Designing a minibinder against McbR

The surface this binder covered on McbR, an HTH-type transcriptional regulator from Thermodesulfobacteriota, was a patchwork of helices and loops, rich in aromatic side chains and dotted with polar and charged ones. All structures and outcomes described here were predicted, and none was measured.

Target sequence: MIVIRKSQNAKSLRETIYEQIRDDITFGKLYPGQRLTEATLANALKASRSPVREALRQLESEGLITFERNKGIAVSKLSLKEVDEIFDIRMVLEGYAALLTAEQSITKDDLRYLKQLNKSLQQAAQKNDVYSWLELNASFHKFFQARSGNHNLEQLISMLERRVYRYKYMSVSFPHQFSYYLEQHEKIINACEQSKPALVMERMKEHLVYVKGVIVNYLKKFPYV

Starting binder, 80 residues: DPEKLAAVEWDVSLAFIRGPAATIFSSDSAAEYRDLLAREFPPGSEGYRRLEDRYGDPAVIDRAIRELLDFFDEAEAERR

Backbone model:
């Protein structure tokens, strides 16, 4: 009879709890500034308080929650200034990742892949398929981040993206010129096709400036979010 | 209570990404978003009752919906 070891059968309970709360913050189920308690989370997750507390400490270290001395725990909430600062860092890091990816090599198969992603994005938008669109958009950008050859850069970008992703996710709930996303992606692809890494970086930065503008416009109208 | 107001505004905004309300995802028409908000969240609707169940404060809910409607009206006026 095979003895199944308790701790080796699956992810640790702490890790599972951490990932669930992280995703709930990242995709907006837990809203910015929402107050949390260990007890409420433990009840909702059918878990004891100890692994919940450990998960919360990790989320705090990543900037996804804050401890408020007399009020407990809240989902972190970013000011307009903080969003602007994070996007400034993202423009530098993601622009540089795109430069590095373009410098190392972009094959004809790679260009076909990027062009197909952009076509699939258009199709998802035409069908109002939000989740496919968000997944395909993430795949487009991950190409430039994962292929940079710099794992530490990729990790830094990922950390910053998680801090602001809920605002990007929310921003697509409002009227926007979706065709601009496709046009900006096309400009990035064209720069890759021309084998101009500095231009690839410039087009990626321009895209992030547009994304920042959409988010900032939302936050200016709803400043308590 | 600005924290509760923000929570309701956030919750209502998520409806445009999820479920039947996502049918206008690719639209750049503020008027379409305004019409959808007005249809999904009038008093007595399922959407409104969900907000009452969660937040329990009709005055805050009404204000959040009005501010979102005003936001879309302003966006439409700026486009013209």

The binder's first helix set W10 among target G28, Y31, P32, R166, Y167, M170 and V225. The following loop reached target A125 and N128, while the second and fourth helices met target F174 and P175. Each round altered the parent sequence, meaning the best design up to that point.

Round 1 tried A22Y in the first helix, where alanine had only grazed target N128 and V130. The variant ranked lower than the parent sequence. It could not be placed reliably on the target, so crowding by the larger ring was only a possible explanation.

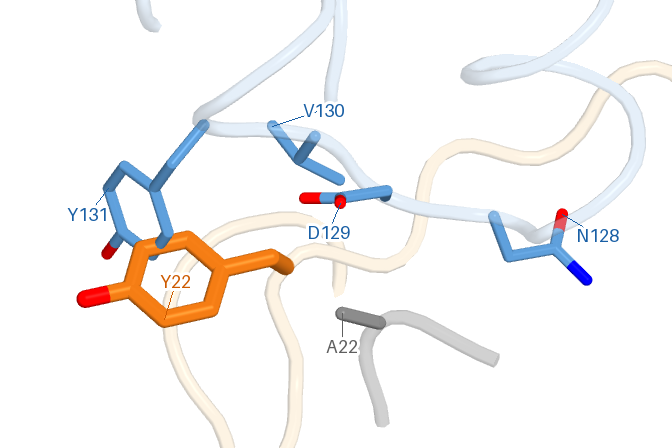
Binder A22Y overlaid on the parent pose near target N128, V130 and Y131, with the old side chain gray, the new one orange and target residues blue. Only one of the repeated predictions is pictured each time, with dashes for its possible hydrogen bonds; a bond that most other predictions lack is treated as absent in the text.

Round 2 made L14A, trimming a first-helix leucine that rested against target M170. Predicted affinity decreased. No dependable pose emerged, but alanine was probably too short to keep that hydrophobic contact.

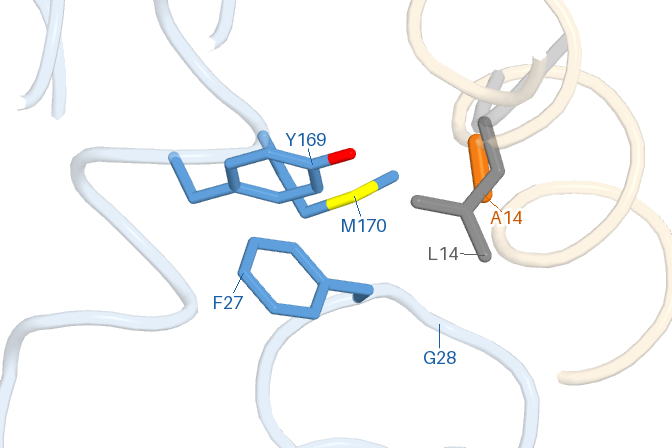
Binder L14A beside target F27, Y169 and M170.

Round 3 combined F25N, D28Y and R54H. In the binder's loop, F25 had nestled among target A125, N128, V130, W133 and V172, its backbone hydrogen-bonded to N128. Binder D28 only brushed target P175, H176 and Q177, as third-helix R54 did target Q34. This design came out far behind in the prediction. Its placement was uncertain, and although losing the ring seemed the likeliest cause, the changes could not be separated.

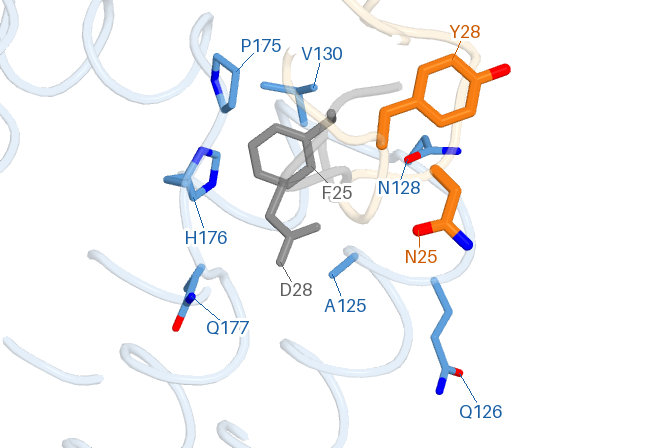
Binder F25N and D28Y overlaid on the parent pose near target A125, N128, V130 and H176.

Round 4 introduced S27M at a loop serine lightly touching target P175 and H176. The result was a poorer predicted binder. It had no trustworthy pose, and the serine's faint contacts did not explain the loss.

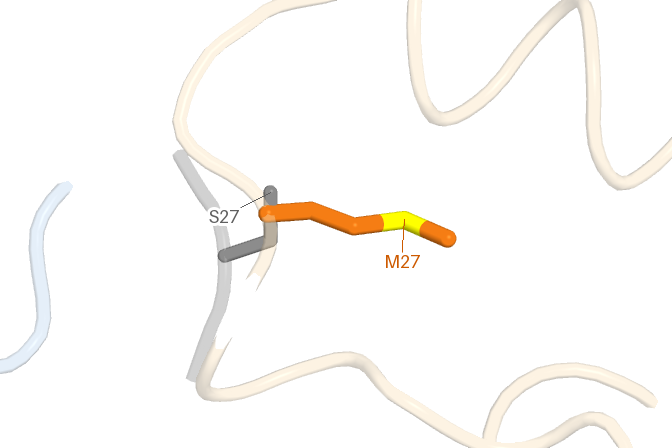
Binder S27M, with no target residue near enough to draw.

Round 5 brought together E9D, I17V and F25L. On the first helix, E9 had touched target F222, and I17 had lain against target Y169, M170 and S173, while the loop's F25 filled the niche by target W133. The variant ranked far worse. No reliable complex was modelled, but each replacement was smaller, so packing may have loosened at several places.

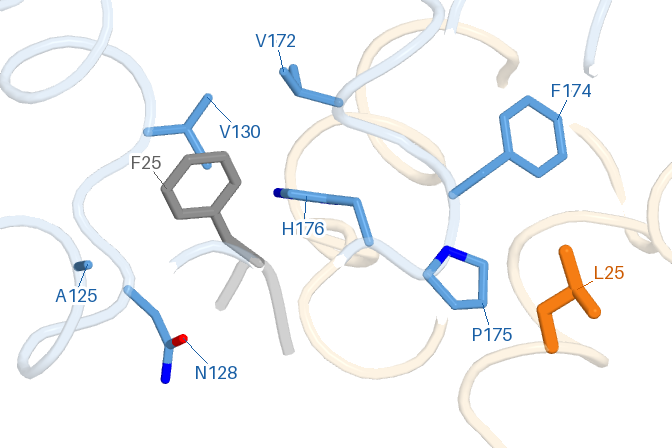
Binder F25L overlaid on the parent pose among target A125, N128, V130 and V172.

Round 6 tested I17M, T23Y and L68M. Binder I17 had covered the patch around target M170, T23 had made a backbone hydrogen bond to target N128, and fourth-helix L68 had leaned on target F174 and F222. Predicted affinity decreased sharply. Flexible methionines may have fitted less well than the branched residues, but there was no firm pose and no way to single out one change.

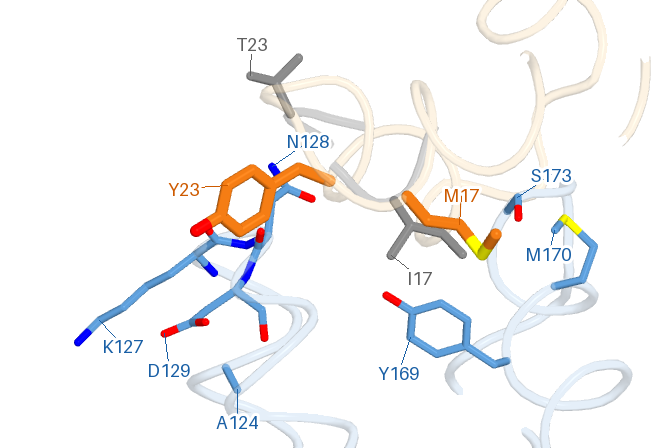
Binder I17M and T23Y overlaid on the parent pose near target N128, Y169, M170 and S173.

Round 7 made P2R, R18D and F25V. In the first helix, P2 had no lasting target contact and R18 lay against target K29, while the loop's F25 sat by target V130 and W133. The design ranked lower, and its position was unresolved. Valine probably underfilled the ring's niche, though its effect was not isolated.

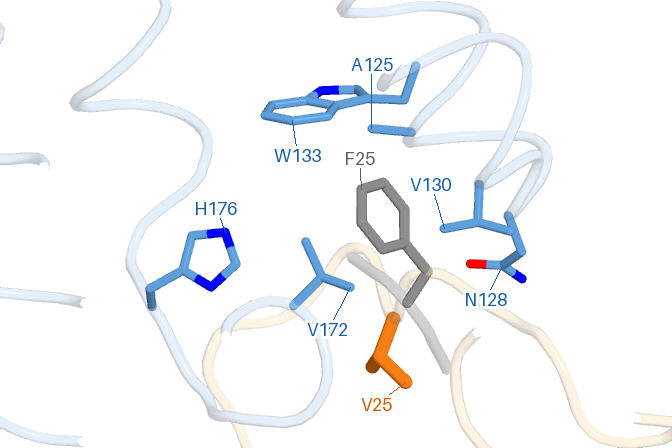
Binder F25V among target A125, V130, W133 and V172.

Round 8 combined F16H, R18E and R79K. Of these binder positions, only R18 had steadily touched the target, at K29. The variant came out behind in the prediction, without a convincing pose. An acid might be expected to suit a neighbouring lysine, but any such benefit failed to carry either this combination or the previous one.

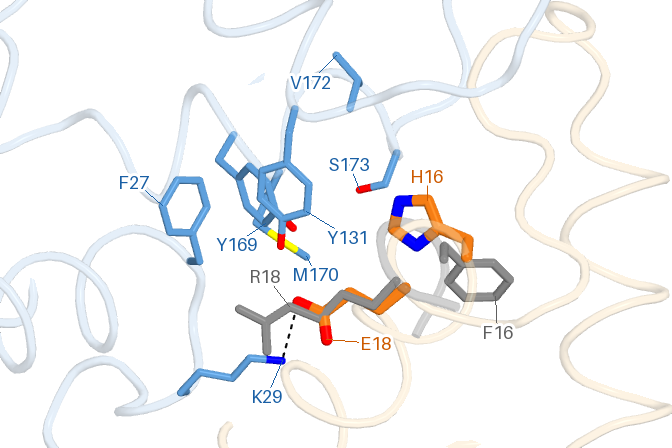
Binder R18E and F16H near target K29, Y169 and S173.

Round 9 tried R18L, A22M and I24T along the first helix. Binder R18 had met target K29, while A22 and I24 both skimmed target N128. This was a much poorer predicted binder. With no settled placement and several changes at once, the cause remained unclear.

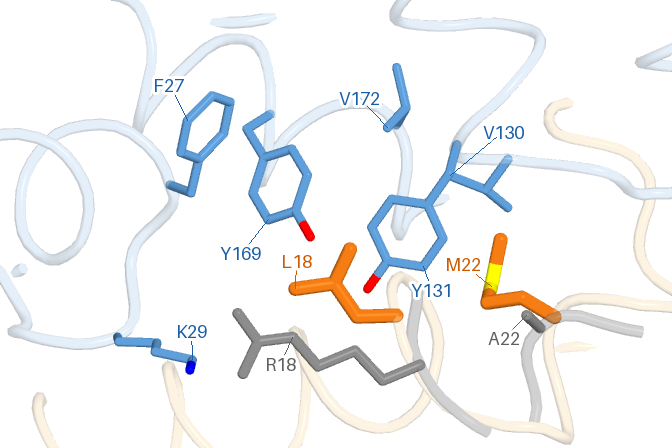
Binder R18L and A22M overlaid on the parent pose near target K29, V130 and Y131.

Round 10, still working from the starting design, made S13Q at a first-helix serine that touched target F174. Predicted affinity increased, and the variant became the parent sequence. Glutamine lay against target M170, F174, Y218 and F222 and hydrogen-bonded to target Y218 and Y224. Binder F25 also gained contact with target F178. The longer side chain apparently filled spare room while bringing its amide within reach of the tyrosines.

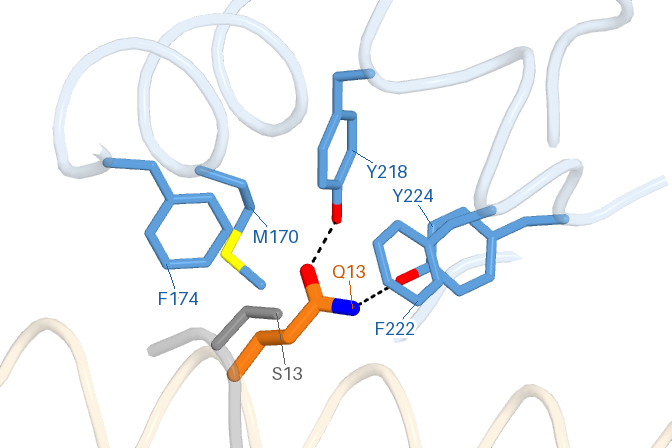
Binder S13Q among target M170, F174, Y218, F222 and Y224.

Round 11 introduced A6G, A7M and F71Y. The first-helix alanines had touched target Y224 and Y31 respectively, and fourth-helix F71 had rested on target F174, K221 and F222. The design ranked higher, and all three changes were carried forward. Binder M7 and Y71 kept their predecessors' partners, while G6 only grazed target Y224 and V225. Binder P2 and L5 now reached target Y224, although S26 lost its hold on target A125. Glycine may have let the helix settle closer, and methionine may have covered more of its tyrosine partner, but no change could be credited alone.

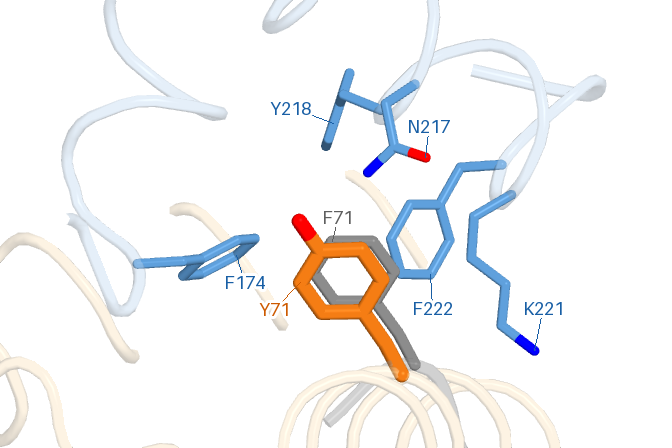
Binder F71Y beside target F174, K221 and F222.

Round 12 tested M7R, replacing the methionine against target Y31. The ranking was essentially unchanged, and the parent sequence kept methionine. Arginine preserved the packing and added a hydrogen bond to the same tyrosine, a gain perhaps offset by the cost of drawing its charge out of water.

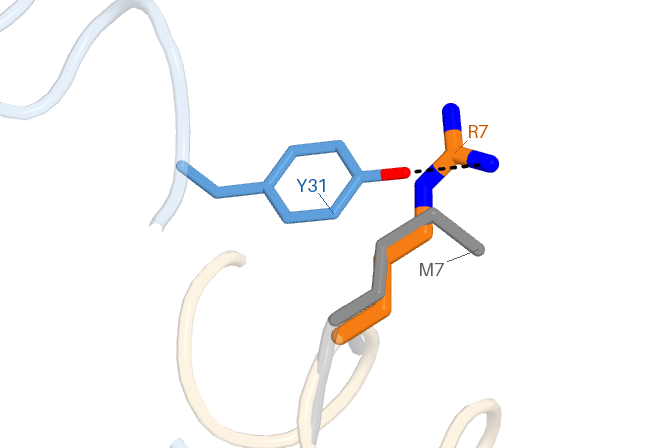
Binder M7R beside target Y31.

Round 13 made F25Y, adding a hydroxyl to the loop ring held by target A125, N128, V130, W133 and F178. Predicted affinity decreased steeply. Tyrosine kept only a contact with target N128 and lost the backbone hydrogen bond, while binder R79 picked up target H176. The niche probably had neither room nor a suitable partner for the hydroxyl. This isolated change pointed to a close fit for phenylalanine, consistent with the earlier variants carrying asparagine, leucine or valine.

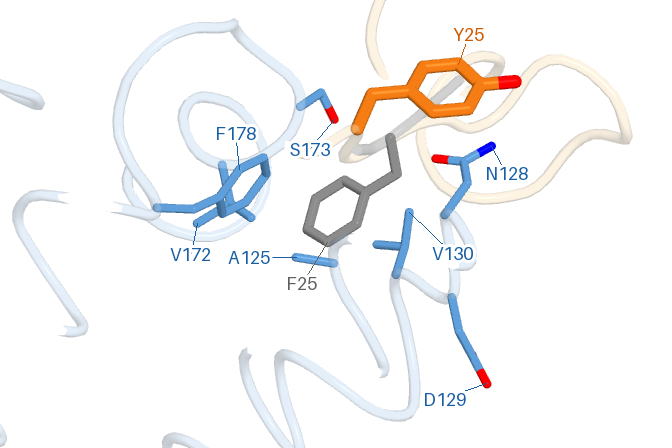
Binder F25Y near target A125, N128, V130 and F178.

Round 14 tried P2I at the start of the first helix, where proline rested on target Y224. The variant came out about level in the prediction and was not kept. Isoleucine touched the same tyrosine, and binder S26 regained its packing and hydrogen bond with target A125. Either nonpolar side chain seemed adequate here.

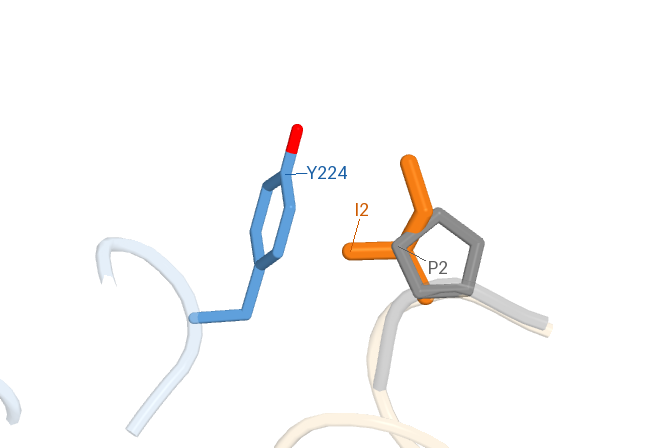
Binder P2I beside target Y224.

Round 15 reversed a charge with E9K, where glutamate now only brushed target F222, Y224 and V225. The design ranked much lower. Lysine settled against target F222, but binder L5 lost target Y224, and binder Q13 and I17 both lost target F174. New contacts formed from binder F16 to target S173 and from binder I17 and F25 to target V172. The pattern suggested that the first helix had shifted into a less favorable position.

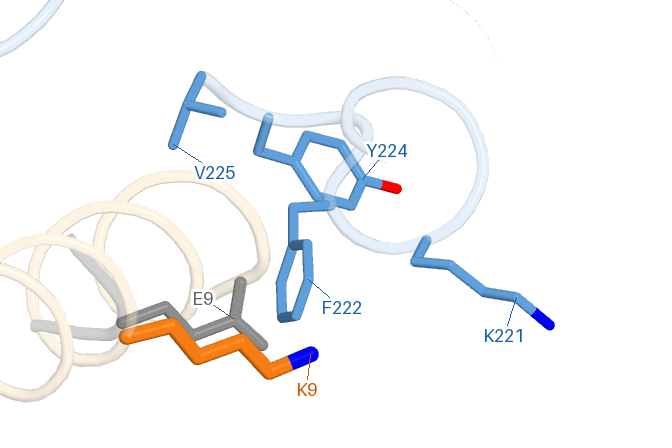
Binder E9K near target K221, F222, Y224 and V225.

Round 16 combined I17V, A22Y and E78R. Binder I17 had spanned target Y169, M170, S173 and F174, A22 had skimmed target N128 and V130, and fourth-helix E78 had no regular partner. The variant was a far poorer predicted binder. Valine reached only target Y169, and neither of the other new residues held a contact. Binder Q13 lost target F222, although S26 regained target A125 and Y33 hydrogen-bonded to the backbone of target S173. Thinner packing at binder position 17 plausibly contributed.

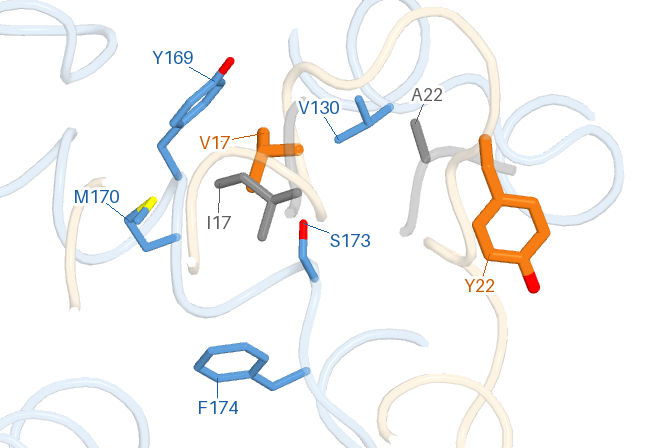
Binder I17V and A22Y near target V130, Y169, M170 and F174.

Round 17 joined I17V and A22Y with T23S. Alongside the same isoleucine and alanine contacts, this involved the threonine whose backbone bonded to target N128. The design came out far behind in the prediction. Valine touched target Y169 and S173 but missed M170 and F174, tyrosine found no steady partner, and serine met target N128 without the hydrogen bond. Binder Q13 again lost target F222. Valine looked too short, but it was never tested alone, and A22Y by itself had already lowered the starting design's rank.

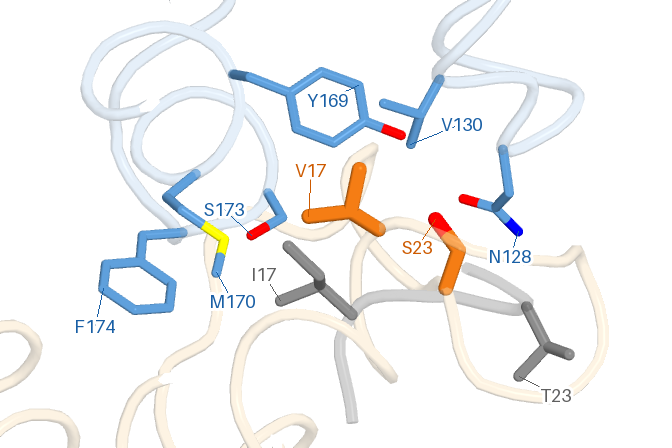
Binder I17V and T23S near target N128, Y169, M170 and S173.

The best design was the one from round 11, carrying A6G, A7M, S13Q and F71Y. It ranked far better than the start, and its interface was predicted with confidence.

Final sequence: DPEKLGMVEWDVQLAFIRGPAATIFSSDSAAEYRDLLAREFPPGSEGYRRLEDRYGDPAVIDRAIRELLDYFDEAEAERR

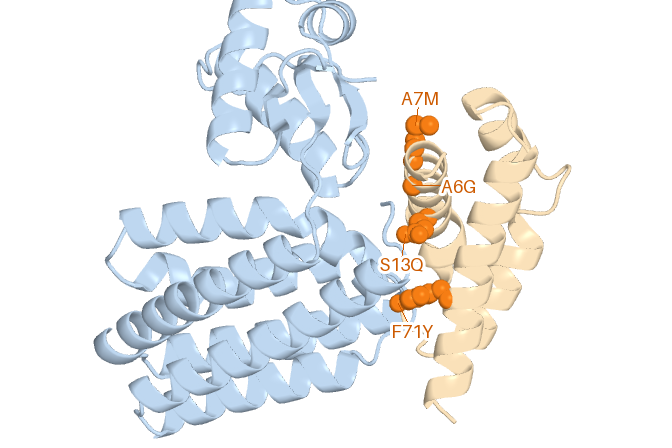
The whole final complex, with McbR pale blue, the binder pale orange and side chains that differ from the start as orange spheres.

Overall, the predictions favored a binder that fitted closely around target M170 and F174. On its first helix, that meant glutamine at 13 to combine packing with a hydrogen bond to target Y218, leucine at 14, and probably isoleucine at 17. In its loop, they favored phenylalanine at 25, with nearby backbone hydrogen bonds to target N128. Binder W10, Y33 and F72 supplied aromatic packing, and E67 and E74 formed salt bridges with target K221, though none of these was varied. Binder L68 and Y71 added cover over target F174, with Y71, G6 and M7 supported only as a set.

The binder tolerated isoleucine at 2 and arginine at 7 without predicted gain. The predictions argued against alanine at 14, lysine at 9, tyrosine at 22 and methionine at 27, and against every combination that replaced binder I17 or R18. They also disfavored every design that gave up the plain phenylalanine ring at binder position 25, even by adding a single hydroxyl.